# Reshaping a minibinder for a Bacteroidota RNA methyltransferase

The starting design is a 73-residue minibinder that lays three helices against an RNA methyltransferase from Bacteroidota, or possibly one domain of that enzyme. Every structure and every change in binding described here is computed, not measured.

Target sequence: MLLVAEAPEKPGNIGALLRTADAANIDAVIIANPKTDLYNPNIIRSSVGCVFTVPIATGSTTEVIDFLKAKGINSYCAALTASKPYYEVSFEKASAIVVGTEDQGLTEEWLTHSTQNIIIPMEGVIDSMNVSVAAAVLIFEAKRQRINLN

Starting binder: QFESDDDMIKYYLKKAIKILKKKGMSKDEIKRRFSNKFGGASSSSSDDEEVREMAKRNKKLKKLFNKVIEELE

The binder's first helix runs along target Pro41, Ile44 and Arg45 and on to Phe52. Its second helix meets target Tyr39, Phe52 and the neighboring backbone, while its third rests on target Asp37 and Tyr39.

Each round makes substitutions in the template, meaning the best design so far. Substitutions always refer to the binder.

## 1. Positions 8, 33 and 50

Met8 lies against target Pro41, Ile44 and Arg45, Arg33 hydrogen-bonds to the backbone of target Thr53, and Glu50 grazes target Lys35. Do Met8His, Arg33Asn and Glu50Ala make this a weaker binder?

Yes, it is predicted to be weaker, and the template stays. The variant has no reliable pose, so its contacts are unknown. Histidine may fit less well than flexible, nonpolar methionine, and asparagine lacks arginine's reach, but neither can be singled out.

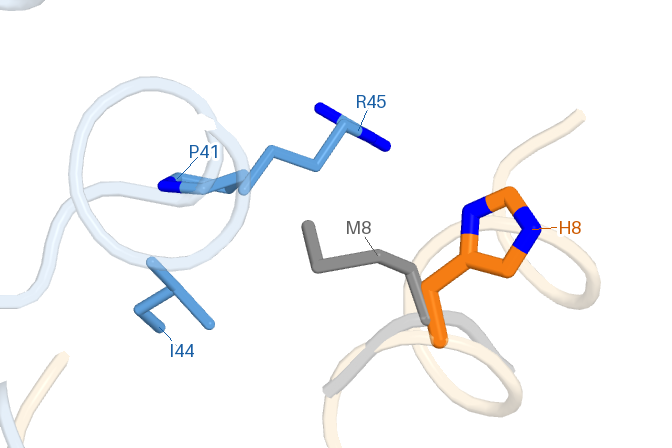
Met8His is shown beside target Pro41, Ile44 and Arg45, with the old side chain gray, the new one orange and target residues blue. Here and below, any dashes link polar atoms that lie close in one sampled model; some don't hold up in repeat predictions, and the text doesn't count them.

## 2. Positions 5, 8, 12 and 13

Asp5 forms a salt bridge with target Arg45, beside Met8 and its patch around target Pro41. Tyr12 spans target Ile44, Val48, Gly49 and Phe52, and Leu13 also meets that phenylalanine. Is binding better after Asp5Arg, Met8His, Tyr12Arg and Leu13Met, or not?

It is not. Predicted binding is far worse, and the variant is dropped. No dependable pose emerges. Plausibly, Arg5 repels target Arg45, while Arg12 puts a charge on a nonpolar surface.

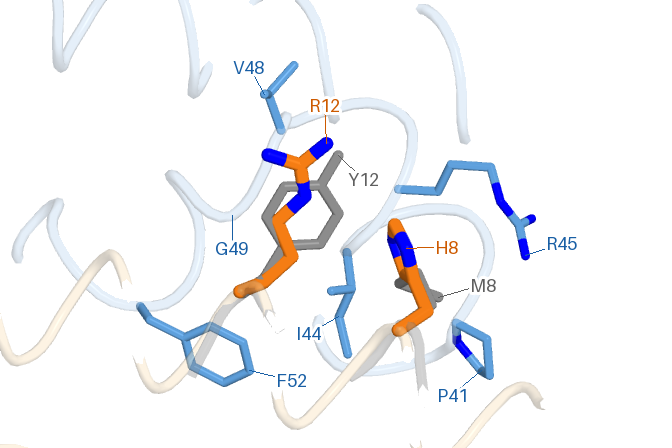
Tyr12Arg and Met8His appear with target Pro41, Ile44, Arg45, Val48, Gly49 and Phe52.

## 3. Position 40

Gly40 sits in a binder loop without lasting contact with the target. Is the design a worse binder after Gly40Asp than the template is?

No, it is expected to bind about the same, so the template stands. The aspartate finds no partner either, which probably explains why the added charge matters so little.

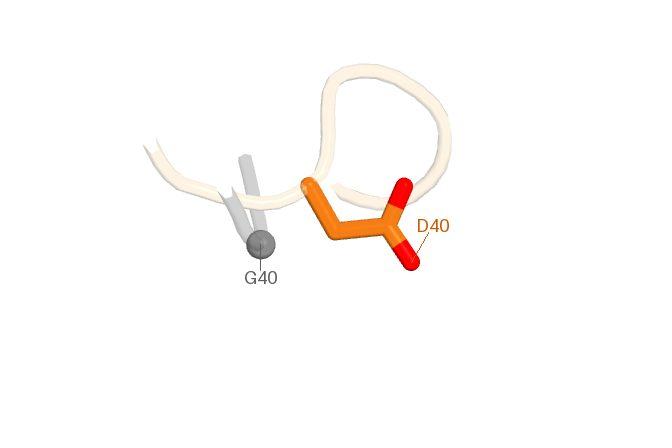
Gly40Asp is shown with no target residue near enough to draw.

## 4. Positions 37 and 58

Lys37 rests on target Tyr39 and Phe52, hydrogen-bonding to the tyrosine and to the backbone of target Val54. Asn58 only brushes target Tyr39. Would Lys37Arg and Asn58His be a step backward?

No, they are a predicted step forward, and both enter the template. Arg37 still lies on both rings and now bonds to the backbone of target Val51 as well as Val54, though the bond to Tyr39 goes. His58 bonds to target Asp37 and presses against it and Tyr39. Arginine's branched tip suits a run of backbone carbonyls, and histidine combines a flat face with hydrogen bonding, so either could contribute.

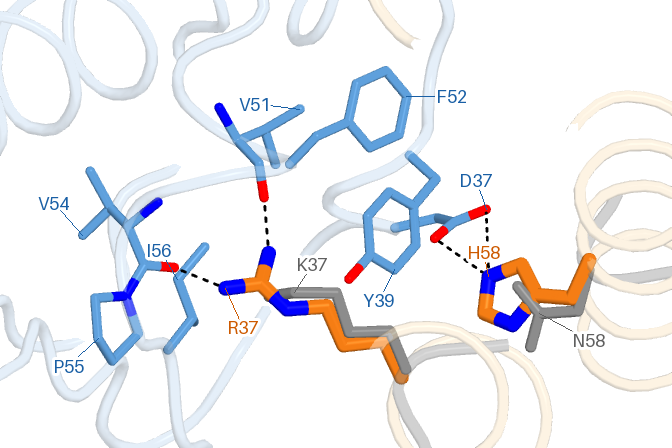
Lys37Arg and Asn58His appear with target Asp37, Tyr39, Val51, Phe52 and Val54.

## 5. Positions 5 and 13

Asp5 touches target Pro41 and pairs with Arg45, while Leu13 leans on target Phe52. Would Asp5Glu and Leu13Asp tighten or loosen the grip?

They would loosen it greatly, by the prediction, and neither is kept. The variant cannot be placed with confidence. Glutamate preserves the charge at position 5, so the likelier culprit is Asp13, which would bury a charge against an aromatic ring.

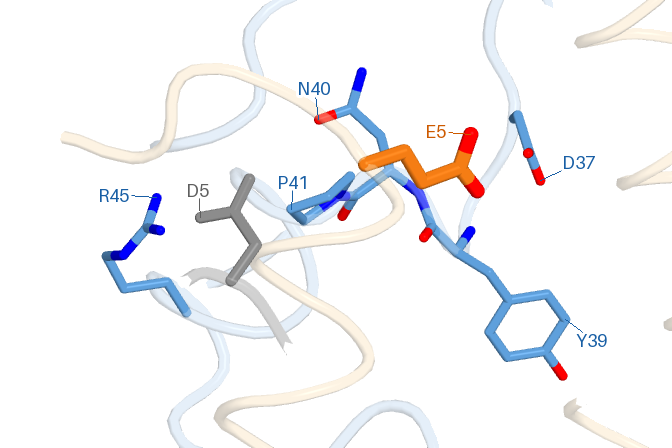
Asp5Glu is shown near target Pro41 and Arg45, with the variant laid onto the earlier design's pose.

## 6. Positions 15, 23, 37 and 61

Lys15 skims target Val48, and Lys23 has no regular partner. Arg37 bonds to the backbone of target Val51 and Val54, and Leu61 rests on target Tyr39. Do Lys15Glu, Lys23His, Arg37Gln and Leu61Phe weaken the binder?

Yes, computed binding is weaker, and the template holds. The pose is too uncertain to read. Shorter, neutral glutamine may be unable to reproduce arginine's backbone bonds, though the other substitutions could share the blame.

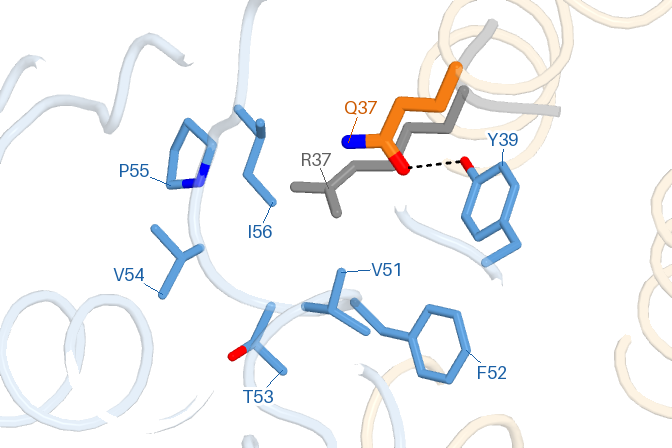
Arg37Gln appears with target Tyr39 and the stretch from Val51 to Ile56.

## 7. Positions 8, 34, 37 and 38

Met8 covers target Pro41, Ile44 and Arg45. Phe34, Arg37 and Phe38 gather around target Phe52, the last two also reaching target Tyr39. Do Met8Gln, Phe34Leu, Arg37Phe and Phe38Pro improve binding, or not?

They do not. Modelled binding is much worse, and all are discarded. No trustworthy pose is found. Phenylalanine cannot make arginine's side-chain hydrogen bonds, and proline probably distorts the second helix where it meets the target.

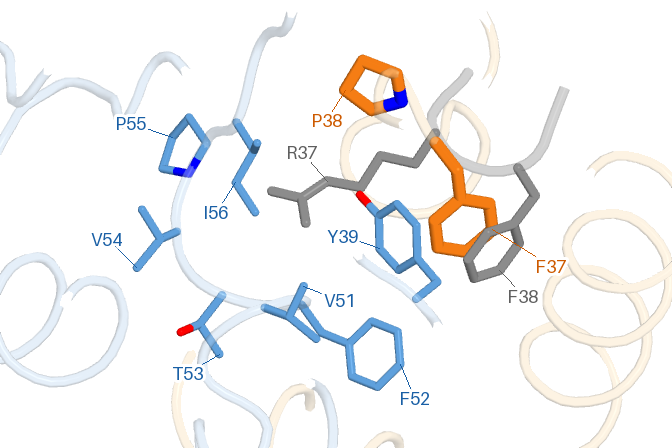
Arg37Phe and Phe38Pro appear with target Tyr39 and Val51 through Ile56.

## 8. Positions 8 and 57

Met8 nestles against target Pro41, Ile44 and Arg45, and Arg57 forms a salt bridge with target Asp37. Is the design a worse binder than the template after Met8Phe and Arg57Gln?

Yes, it is predicted to bind worse and is set aside. Its placement is unresolved. A rigid ring may not fit where methionine bends into place, and glutamine gives up a charge pair, but the two effects cannot be separated.

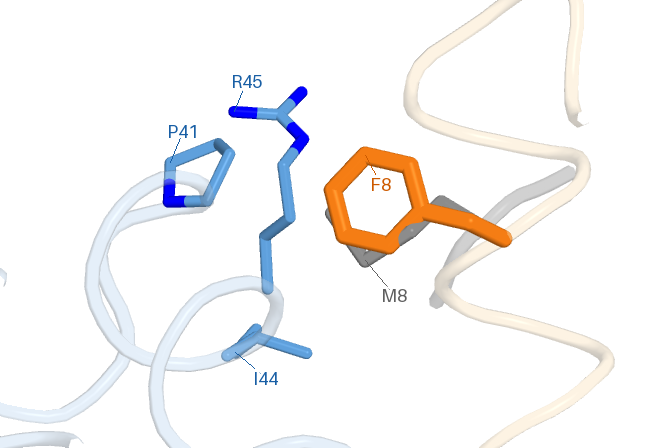
Met8Phe is shown beside target Pro41, Ile44 and Arg45.

## 9. Position 46

Ser46, in the loop between the binder's second and third helices, has no consistent target contact. Would Ser46Phe set the binder back?

No, the prediction moves it forward, and Phe46 joins the template. The ring settles on target Pro34, Lys35 and Thr36, and binder Ser45 gains a hydrogen bond to the backbone of that proline. This lone substitution earns the credit, apparently by covering a surface that serine is too small to reach.

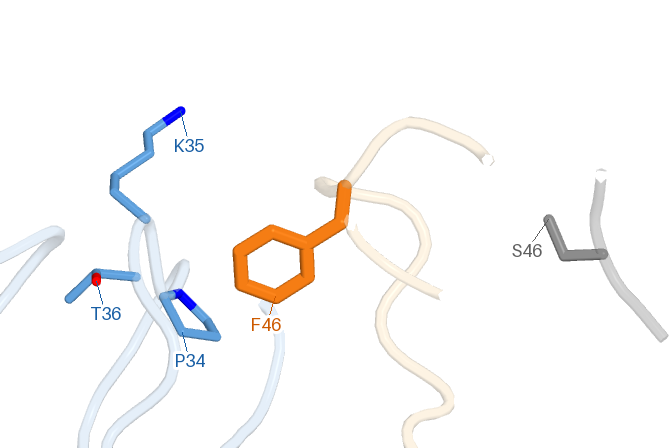
Ser46Phe appears with target Pro34, Lys35 and Thr36, with the old binder laid onto the new pose.

## 10. Positions 9, 33, 37 and 61

Ile9 touches target Ile44, and Leu61 touches target Tyr39. Arg33 bonds to the backbone of target Thr53, and Arg37 to that of Val51 and Val54. Would Ile9Thr, Arg33Glu, Arg37His and Leu61Phe tighten or loosen the hold?

They are expected to loosen it sharply, so the template remains. Thr9 keeps its contact and Phe61 adds target Phe52, but Glu33 has no partner and His37 merely rests on target Ile56. Binder Ser45 and Phe46 also lose part of their hold. The missing backbone bonds, particularly from position 37, are a likely cause.

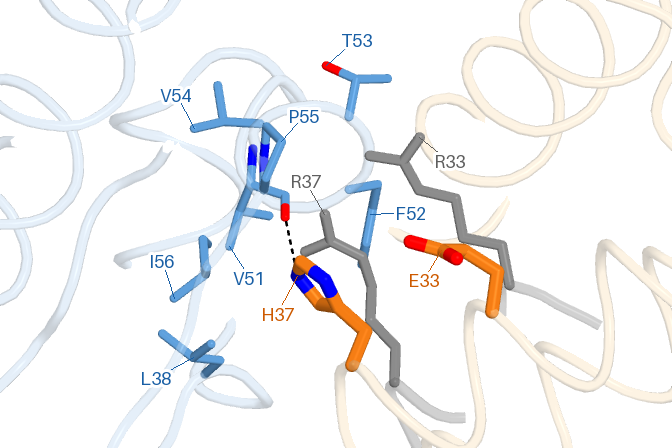
Arg37His and Arg33Glu appear with target Leu38 and Val51 through Ile56.

## 11. Positions 13, 15, 19 and 43

Leu13 meets target Phe52. Lys15 and Ser43 just graze target Val48 and Pro34, respectively, and Ile19 has no stable contact. Do Leu13Phe, Lys15Trp, Ile19Val and Ser43Lys make a weaker binder?

No, a stronger one is predicted, and all four are carried forward. Phe13 stays on target Phe52, Trp15 spreads over target Gly49, Cys50 and Thr53, and Val19 also reaches that threonine. Lys43 stays free. Broader nonpolar coverage probably helps, although no single substitution is isolated.

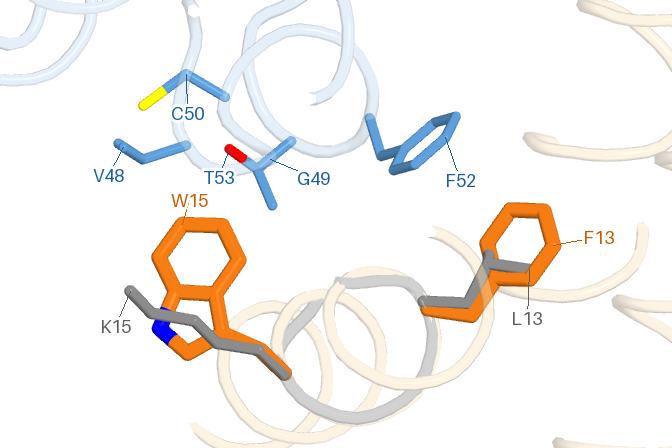
Lys15Trp and Leu13Phe appear with target Val48, Gly49, Cys50, Phe52 and Thr53.

## 12. Position 34

Phe34 sits against target Phe52. Is binding better after Phe34Tyr, or not?

It is not. Computed binding is far worse, and phenylalanine stays. Tyr34 keeps the ring contact and even bonds to the backbone of target Phe52. However, binder Val19 and Leu20 lose target Thr53, and Tyr12 loses target Ile44. Making room for the hydroxyl may displace the first helix, costing more than the new bond repays.

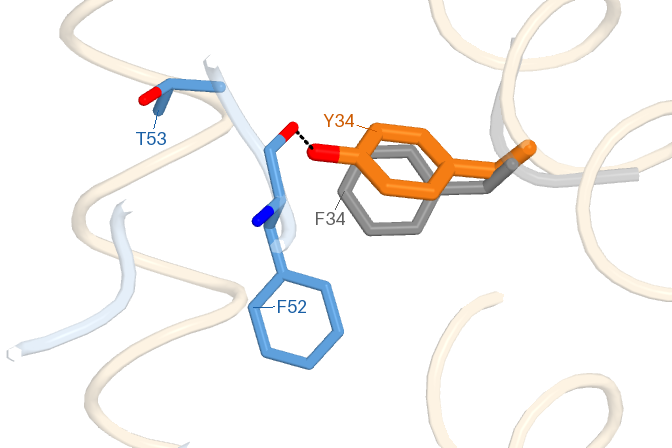
Phe34Tyr is shown beside target Phe52 and Thr53.

## 13. Positions 20, 23, 41 and 44

Leu20 rests on target Thr53, Lys23 brushes target Asn25, and the binder's loop residues Ala41 and Ser44 have no settled contacts. Do Leu20Tyr, Lys23Arg, Ala41Ser and Ser44Gly leave a worse binder than the template?

No, it is predicted to bind better and becomes the template. Tyr20 and Arg37 gain bonds to the backbone of target Phe52, and Arg23 bonds to that of target Thr53 as Arg33 lets go. Ser41 grazes target Thr58, Gly44 stays free, and Tyr12 slips off target Ile44. The added backbone bonds may explain the gain, with a hydroxyl seemingly easier to accommodate at position 20 than at 34.

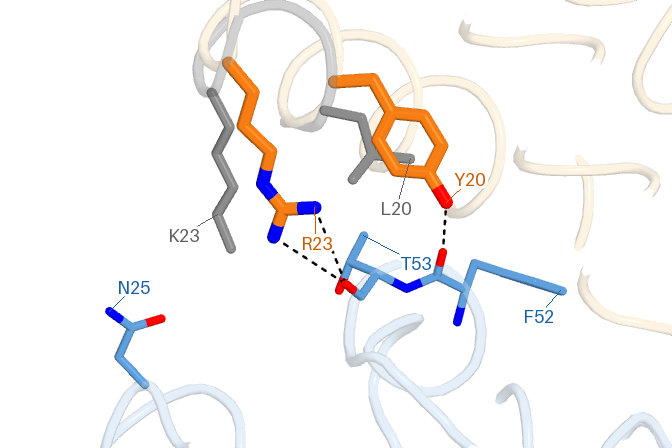
Leu20Tyr and Lys23Arg appear with target Asn25, Phe52 and Thr53.

## 14. Positions 33, 40 and 57

Arg33 now lacks a steady partner, the backbone of Gly40 bonds to target Thr58, and Arg57 pairs with target Asp37 while touching Asn40. Would Arg33Glu, Gly40Asp and Arg57Asn be a step backward?

No, they are a modelled step forward, and all are adopted. Glu33 and Asp40 make no lasting contacts, but Asn57 bonds to target Asp37 and the backbone of Tyr39. Binder Tyr12, Tyr20 and Phe38 regain contact with target Ile44, Thr53 and Phe52, respectively. The compact amide may let the helices seat better. Evidently neither the salt bridge at position 57 nor arginine at 33 is essential here.

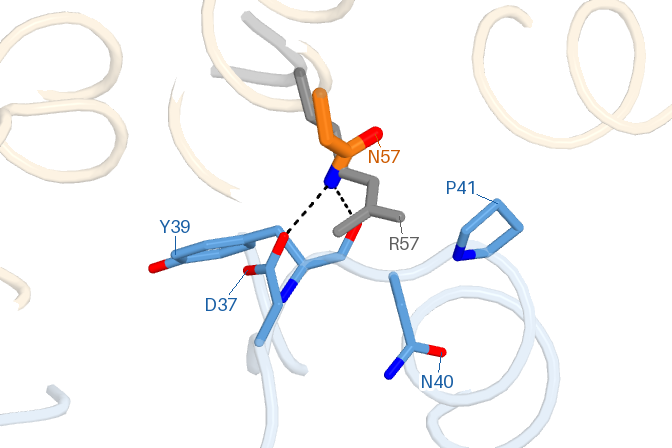
Arg57Asn appears with target Asp37, Tyr39, Asn40 and Pro41.

## 15. Positions 23 and 34

Arg23 now only skims target Thr53, while Phe34 remains against target Phe52. Would Arg23Met and Phe34Ala tighten or loosen the grip?

They are predicted to loosen it, and neither is kept. Both new residues lose touch with the target, and Tyr12 leaves target Ile44, despite small gains by Arg37 and His58. Alanine probably leaves a gap beside target Phe52. Together with round 12, this suggests that position 34 needs a closely fitting, nonpolar side chain.

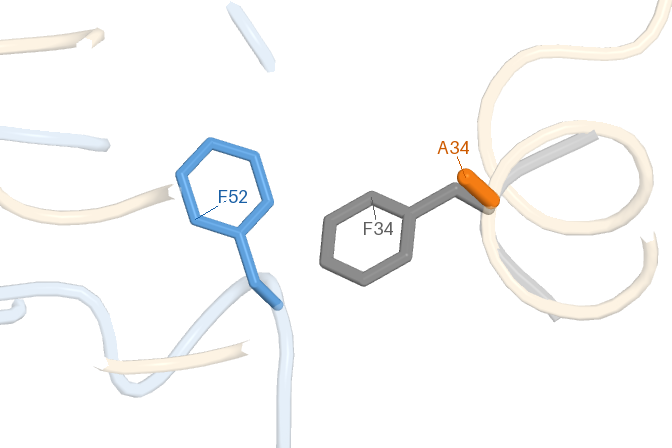
Phe34Ala is shown beside target Phe52.

## 16. Positions 16, 37, 38 and 46

Ala16 lightly touches target Phe52 and Thr53. Arg37 bonds to the backbone of target Val51, Phe52 and Val54, Phe38 meets target Tyr39 and Phe52, and Phe46 covers target Pro34 through Thr36. Do Ala16Val, Arg37Val, Phe38Gly and Phe46Tyr weaken the binder?

Yes, weaker binding is expected, and the template is unchanged. Val16 makes fuller contact, and Tyr46 adds a bond to the backbone of target Thr36. But Val37 touches target Tyr39 and Phe52 without any hydrogen bonds, Gly38 hardly reaches the target, and Tyr12 loses target Ile44 and Phe52. These losses likely outweigh the gains.

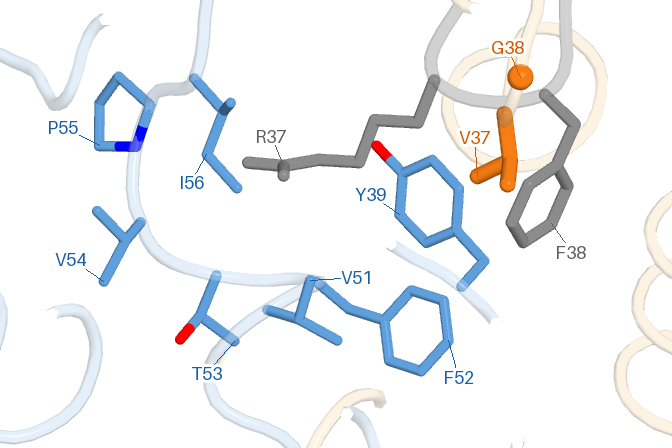
Arg37Val and Phe38Gly appear with target Tyr39 and Val51 through Ile56.

## 17. Positions 5, 9, 45 and 46

Asp5 pairs with target Arg45, and Ile9 rests on target Ile44. Ser45 brushes target Asn33 and Pro34, and Phe46 lies across target Pro34 through Thr36. Is binding better after Asp5Arg, Ile9Gln, Ser45Thr and Phe46Glu, or not?

It is not. The prediction is far worse, and the variant is rejected. Arg5 touches target Pro41 but has no salt bridge, Gln9 makes only glancing contact, and Thr45 and Glu46 disengage. Tyr12 and Phe38 also lose target Phe52. Weakening separate anchors at once probably unsettles the center too.

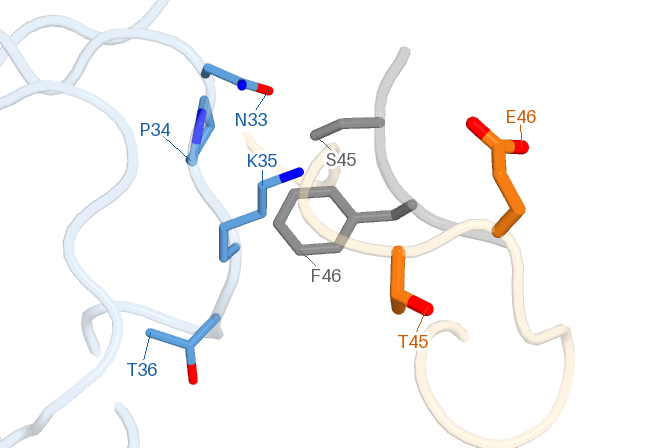
Phe46Glu and Ser45Thr appear with target Asn33, Pro34, Lys35 and Thr36.

## What this target wants

The best design is the one from round 14, which also carries the substitutions of rounds 4, 9, 11 and 13. It has a confidently modelled interface and is predicted to bind far better than the start.

Final binder: QFESDDDMIKYYFKWAIKVYKKRGMSKDEIKREFSNRFGDSSKGSFDDEEVREMAKNHKKLKKLFNKVIEELE

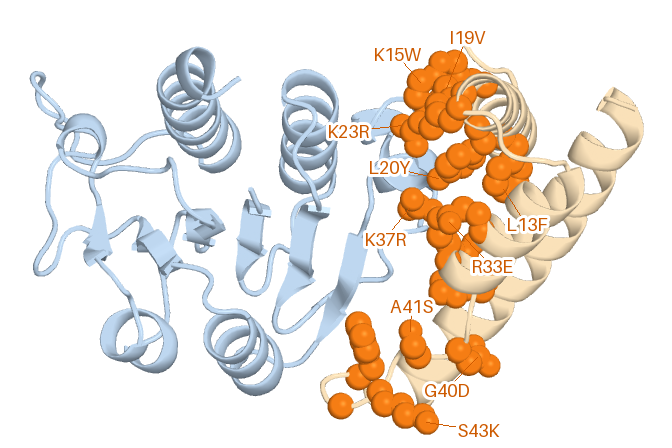
The final complex shows the target in pale blue, the binder in pale orange and side chains that differ from the start as orange spheres.

The predictions favor enclosing target Phe52 with aromatic side chains at binder positions 12, 13, 20, 34 and 38, with Trp15 and Val19 extending the cover to target Thr53. They also favor binder Arg37 bonding to the backbone of target Val51, Phe52 and Val54. Every variant replacing that arginine fares worse, though always alongside other substitutions.

Around this center, the favored binder pairs Asp5 with target Arg45 and keeps nonpolar Met8 and Ile9 on target Ile44. Its Asn57 and His58 hydrogen-bond to target Asp37, with Met54 and Leu61 covering target Asp37 and Tyr39, respectively. A ring at binder position 46, lying on target Pro34 through Thr36, brings the one gain traceable to a single substitution.

The predictions argue most directly against tyrosine at binder position 34. Less directly, they disfavor a positive charge at 5, charges at 12, 13 or 46, replacing Met8, and stripping the rings from 34 or 38.